The target is a methylated-DNA--protein-cysteine methyltransferase from Xanthomonadales, a DNA repair protein. Its binding site is a mostly helical surface bordered by loops, with a mix of charged, aromatic and aliphatic side chains. The binder is a 124-residue nanobody (VHH).

Target sequence: MLTRNMKSTPTTPEQRILAAIRAVPRGQVAGYGAIARRAGLPGRARLVARILGQNEDPGLPWHRILRSDGRIAFPPESAEFAEQCRRLRADGVEPRNGRVRMPEDEGTLDAALWAPR

Starting binder: QVQLVESGGGLVQPGGSLRLSCAASGFFFALSNMNWVRQPPGKGLEWVSAIYGIDGTTYYADSVEGRFTIIRDNDKKMVYLQMTSLKTEDTAVYYCARVKGDSPINDVSTIKPEGQGTQVTVSS

The predicted pose of the binder on its target:
Amino acid sequence: MLTRNMKSTPTTPEQRILAAIRAVPRGQVAGYGAIARRAGLPGRARLVARILGQNEDPGLPWHRILRSDGRIAFPPESAEFAEQCRRLRADGVEPRNGRVRMPEDEGTLDAALWAPR
Amino acid sequence: QVQLVESGGGLVQPGGSLRLSCAASGFFFALSNMNWVRQPPGKGLEWVSAIYGIDGTTYYADSVEGRFTIIRDNDKKMVYLQMTSLKTEDTAVYYCARVKGDSPINDVSTIKPEGQGTQVTVSS
């Protein structure tokens, strides 16, 4: 009987970020900060945005990544904004005024539970 | 198909001001970190300033902090460098550039200028 160690070489921050983005399924969305946390890089939301901005893989689901408040990061009259909206709708996600309802793992539940008043 | 086109350089006396422009296309500009770097005569690249795409946070090299301001306009896909209180040591070719991959934003070893740059000459 053979036992194989399937551990591979360490992955780079970029590779981990791309993997976390690819893991967002159709019909779901994630914030830049959540992707950073899932990639083991808490606080690195800006790096997530940079990696998305440089992406050359047409299959990357970049359209599923939004600001934590659900806003699309591109200017509203830009081609990128329109394309993101189109891709989101094809996933069954409806942006309204450039905003999408975000999942609670964006940290809002903890803030709501402990917020004063 | 990435293009970065710098402009606005010129000859100015010490203490003077200039505003550099960079027109960008061919990538997700609004998400991208943008940098200004410079190459003084006979020297390698020096990092000058950066601005983040997502939240617009800015950073400056110690030698220019307080004198230079980096500004971005996502609607026009432009980056600017407003320079004031110019010194002779600011003489250089200035480039706008992106940091590739996951490198530190100010790591000039990973920055490759993609445009021709714009000459700034500070001379009496």
């Amino acid at each position: 009987m053979l036992t194989r160690n399937m551990k591979s070489t360490p992955t780079t921050p970029e590779q981990r970020i791309l993997a976390a983005i690819r893991a967002v399924p159709r019909g779901q969305v994630a914030g830049y900060g959540a992707i950073a946390r899932r990639a083991g890089l808490p606080g690195r939301a800006r790096l997530v945005a940079r990696i998305l901005g440089q992406n050359e893989d047409p299959g990357l689901p970049w359209h599923r990544i939004l600001r934590s408040d659900g806003r699309i990061a591109f200017p509203p009259e830009s081609a990128e904004f329109a394309e993101q909206c189109r891709r989101l709708r094809a996933d069954g996600v409806e942006p309204r005024n450039g905003r999408v309802r975000m999942p609670e793992d964006e940290g809002t539940l903890d803030a709501a539970l402990w917020a004063p008043r | 198909q990435v293009q970065l086109v710098e402009s606005g350089g010129g000859l100015v006396q010490p203490g003077g001001s200039l505003r550099l422009s960079c027109a960008a296309s061919g990538f997700f500009f609004a998400l991208s970190n943008m940098n200004w770097v410079r190459q003084p005569p006979g020297k390698g690249l020096e990092w000058v300033s950066a601005i983040y795409g997502i939240d617009g946070t800015t950073y400056y090299a110690d030698s220019v902090e307080g004198r230079f301001t980096i500004i971005r306009d996502n609607d026009k896909k432009m980056v600017y460098l407003q320079m004031t209180s110019l010194k002779t040591e600011d003489t250089a070719v200035y480039y706008c550039a992106r940091v590739k991959g996951d490198s530190p934003i100010n790591d000039v070893s990973t920055i490759k200028p993609e445009g021709q740059g714009t000459q700034v000459t500070v001379s009496s």

The site includes target Y32, the helix spanning A45 to Q54, and loop residues W62, R67 and A73 to P75. Numbering is sequential along each chain and follows no antibody scheme. All structures and binding changes here come from computational prediction, not laboratory measurement. Each trial makes one mutation in the running best and is compared with it.

## Trial 1: F28M

In the prediction, F28M seems to help binding. Binder F28 lies against target G53, W62, F74 and E80, and methionine keeps the contacts with the aromatic W62 and F74. Its flexible chain may fit these rings comfortably, though the contacts alone do not explain the gain. F28M joins the running best.

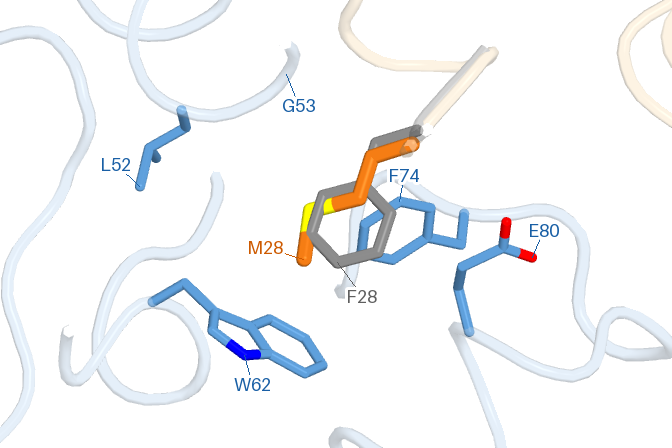
F28M, with the old side chain in gray, the new one in orange, and target L52, G53, W62, F74 and E80 in blue. Each close-up shows one of several predicted models, with close polar atoms joined by dashes; the text goes by what most predictions agree on, which may be fewer bonds.

## Trial 2: N33Y

Introduced into this binder, N33Y is a large setback for predicted binding. Both side chains rest against target R50, but with tyrosine present, binder I54 loses its contact with target R46 and its backbone hydrogen bond to R67, and meets A73 instead. The bulky ring appears to disturb a neighbouring part of the interface. N33 stays.

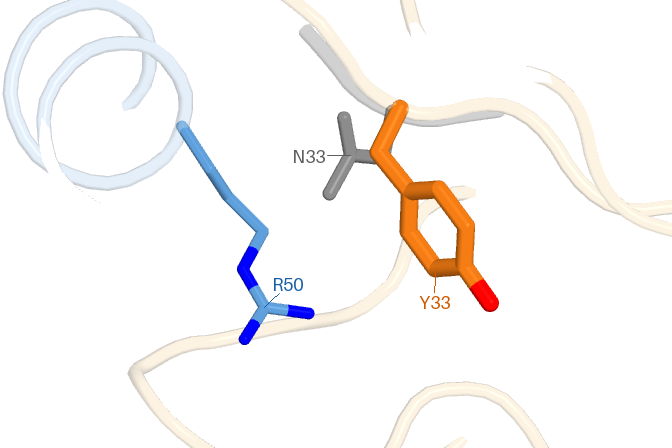
N33Y beside target R50.

## Trial 3: I54Q

The I54Q mutation severely compromises predicted affinity for the target. In the running best, binder I54 sits among target Y32, R46, A49 and R67 and makes a backbone hydrogen bond to R67. The glutamine variant cannot be placed reliably, so its contacts are unknown. A polar amide is plausibly a poor match for a spot lined by a ring, a methyl group and arginine stems. I54 stays.

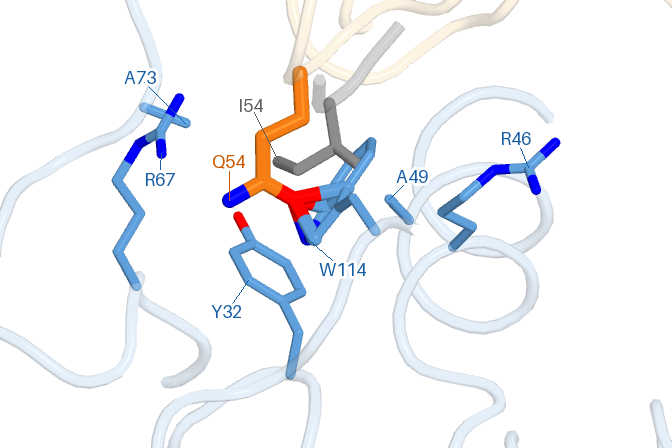
I54Q with target Y32, R46, A49, R67, A73 and W114.

## Trial 4: I54V

I54V is expected to leave the binder holding the target much less tightly. Of isoleucine's contacts, valine retains only target A49, and binder L31 loses its own contact with that residue. Valine is still hydrophobic but one carbon smaller, which suggests that this position needs reach as well. The mutation is dropped.

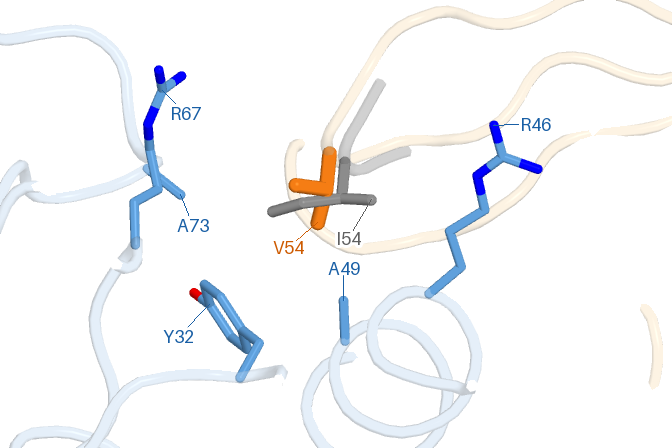
I54V with target Y32, R46, A49, R67 and A73.

## Trial 5: A30S

Bearing A30S, the binder is predicted to bind far less strongly. Alanine and serine both touch target F74, so the contacts do not account for the loss. One possibility is that a hydroxyl is costly to bury against the aromatic ring. A30 stays.

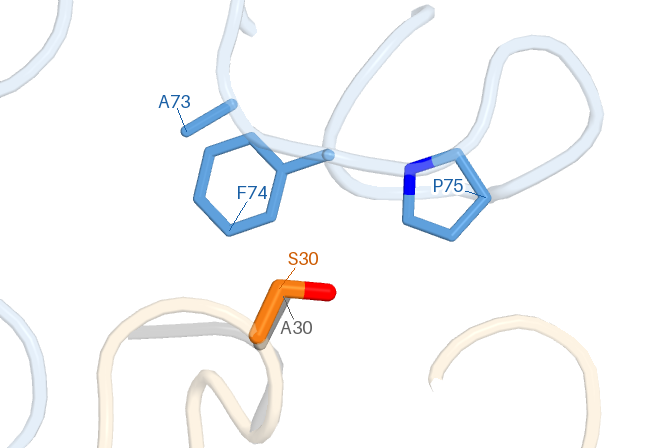
A30S beside target A73, F74 and P75.

## Trial 6: R98T

R98T seems to hurt modelled binding. Binder R98 only grazes target G53, and threonine makes no consistent contact with the target. So small a contact hardly explains the result, and the arginine may instead support the binder's third binding loop, which reaches target R50 and Q54. R98 is retained.

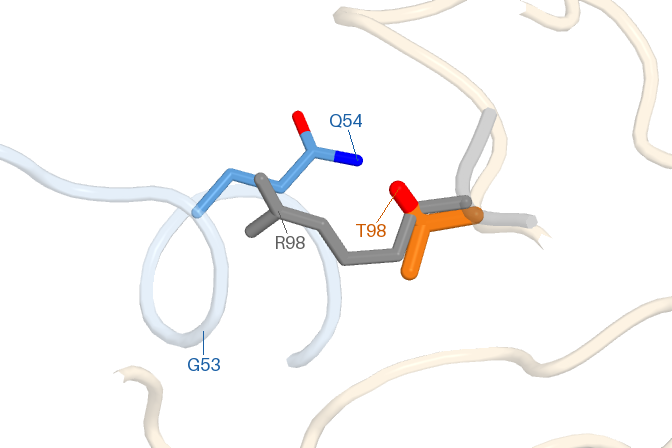
R98T near target G53 and Q54.

## Trial 7: Y52F

In this binder, Y52F is a major setback for computed binding. Either ring lies against target R46, but without the hydroxyl, binder I54 loses its contact with that arginine. The hydroxyl may help arrange the residues around R46, although no hydrogen bond from it to the target is seen. Y52 stays.

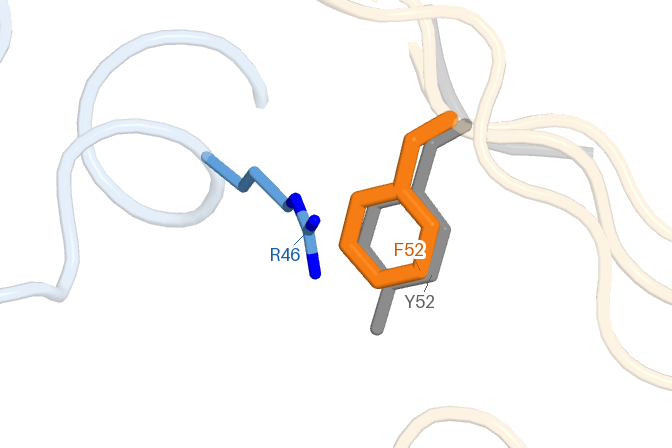
Y52F beside target R46.

## Trial 8: Y59P

The Y59P mutation compromises predicted affinity. Binder Y59 brushes target R46, whereas proline has no lasting target contact, and binder T57 now leans against R46. Proline lacks a backbone NH and restricts the chain, so the cost may come from distorting the binder's own strand. Y59 stays.

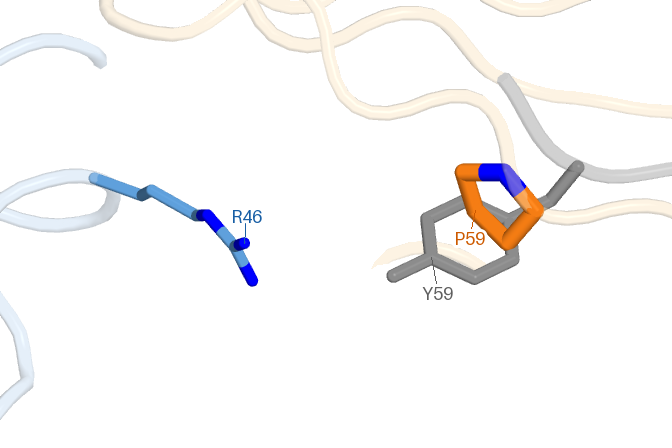
Y59P near target R46.

## Trial 9: I54L

By prediction, I54L leaves the binder gripping the target more tightly. Leucine keeps the contacts with target Y32, A49 and R67, including the backbone hydrogen bond, and exchanges R46 for A45. It is the same size as isoleucine but branches farther from the backbone, which may fill this spot better. I54L is carried forward alongside F28M.

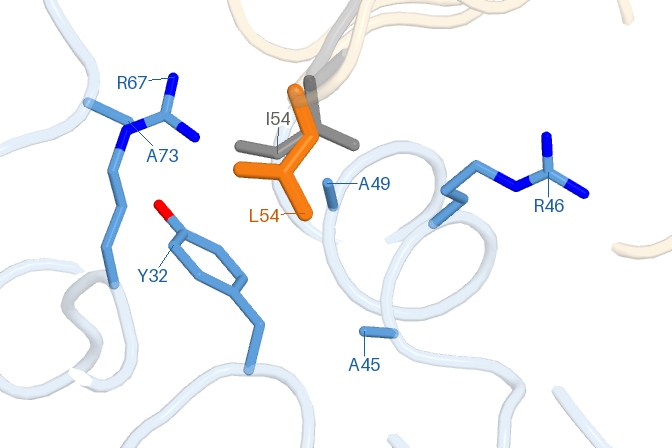
I54L with target Y32, A45, R46, A49, R67 and A73.

## Trial 10: D55L

With the D55L substitution, the binder is modelled as binding much less strongly. Binder D55 lies against target R46 and forms a salt bridge with it. The leucine variant has no dependable modelled position, but an uncharged side chain cannot make that bridge, which is a likely cause of the loss. D55 stays.

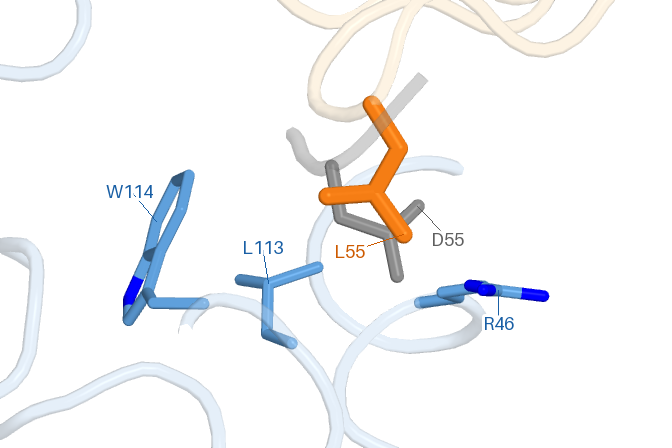
D55L with target R46, L113 and W114.

## Trial 11: A30I

A30I seems to hurt predicted binding badly. Binder A30 sits against target F74, and where isoleucine would sit is uncertain. A large branched side chain may simply not fit. Together with A30S, this suggests that the position needs something both small and nonpolar. A30 is retained.

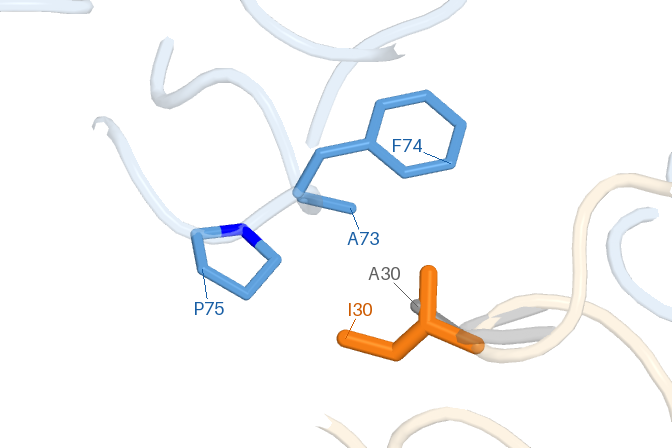
A30I beside target A73, F74 and P75.

## Trial 12: S32D

Introduced here, S32D is a neutral change for predicted binding. Binder S32 makes marginal contact with target G53, while aspartate touches target Q54 and hydrogen bonds to it. The new bond may only repay the cost of stripping water from the carboxylate. The running best keeps S32.

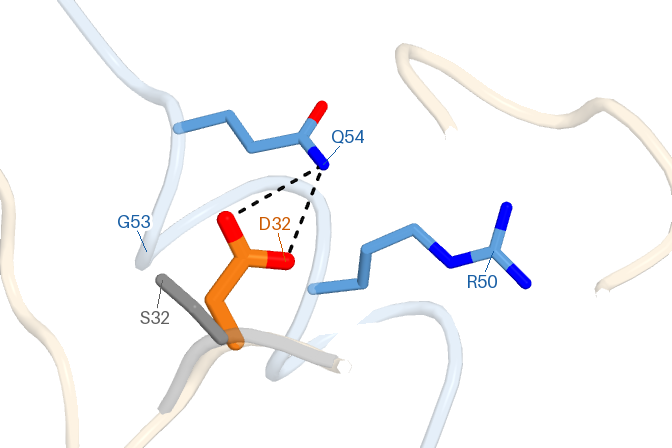
S32D near target R50, G53 and Q54.

## Trial 13: M28F

The M28F mutation leaves computed affinity about where it was. Binder M28 now touches target G53, W62 and F74, and restoring phenylalanine adds E80. Methionine's advantage from trial 1 does not show with binder L54 present, so the preference may depend on context. M28 stays.

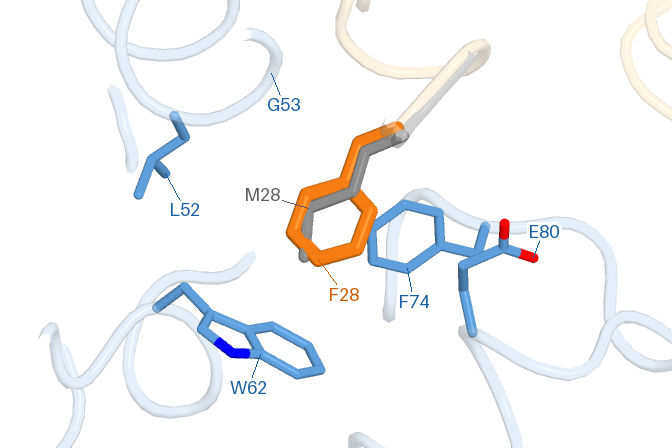
M28F with target L52, G53, W62, F74 and E80.

## Trial 14: N33D

N33D is predicted to leave the binder attached more tightly. Aspartate keeps asparagine's contact with target R50 and adds a salt bridge to it, while binder L54 gains contact with target R46. The benefit probably comes from adding a complementary charge with almost no change in shape. N33D joins the running best.

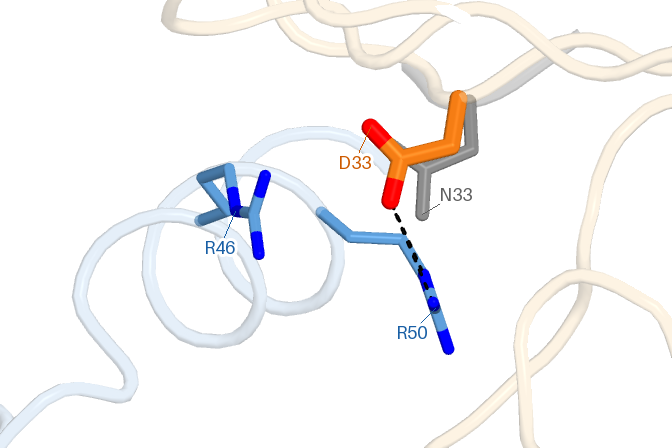
N33D with target R46 and R50.

## Trial 15: D33G

Bearing D33G, the binder is expected to bind far more weakly. Glycine scarcely reaches target R50, and the salt bridge is gone. Binder L54 loses target R46, and binder D102 loses both its hydrogen bond to the backbone of target E14 and its unfavorable closeness to that residue's charge. A new hydrogen bond from binder Y59 to target R46 and a contact between binder D75 and target P75 apparently do not compensate. D33 stays.

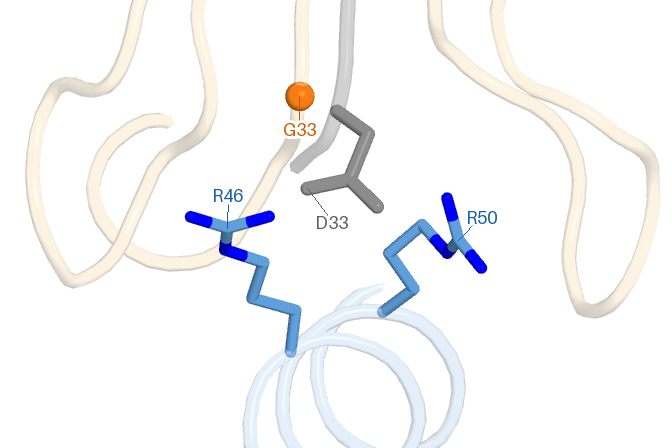
D33G with target R46 and R50.

## What the predictions favor

The best design overall is that of trial 14, carrying F28M, N33D and I54L. Its predicted binding is far better than that of the starting design, and its interface is modelled with confidence.

Final binder: QVQLVESGGGLVQPGGSLRLSCAASGFMFALSDMNWVRQPPGKGLEWVSAIYGLDGTTYYADSVEGRFTIIRDNDKKMVYLQMTSLKTEDTAVYYCARVKGDSPINDVSTIKPEGQGTQVTVSS

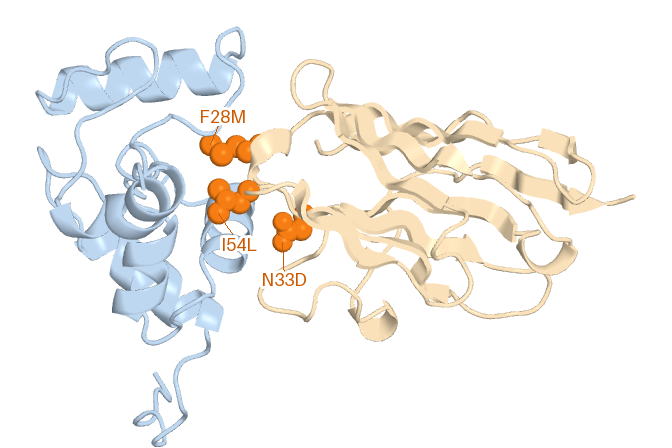
The final complex, with the target in pale blue, the binder in pale orange, and side chains that differ from the start as orange spheres.

The predictions favor acidic partners for the target's two helical arginines: binder D33 for R50 and binder D55 for R46, with tyrosine at binder position 52 also lying against R46. At binder position 54, leucine is the best side chain tried, giving hydrophobic reach toward target Y32, A45 and A49. Around target F74, the preference is for alanine at binder position 30 and a large hydrophobic residue at 28, where methionine does at least as well as phenylalanine. Binder L31 and the loop residues V99 and G101 to S103 also contribute contacts, but their preferences are untested.

On the binder, the predictions argue against a bulky ring or glycine at 33, a smaller or polar residue at 54, a hydroxyl or added bulk at 30, and removing the charge at 55 or the hydroxyl at 52. They also favor keeping R98 and avoiding proline at 59, even though both positions hardly touch the target.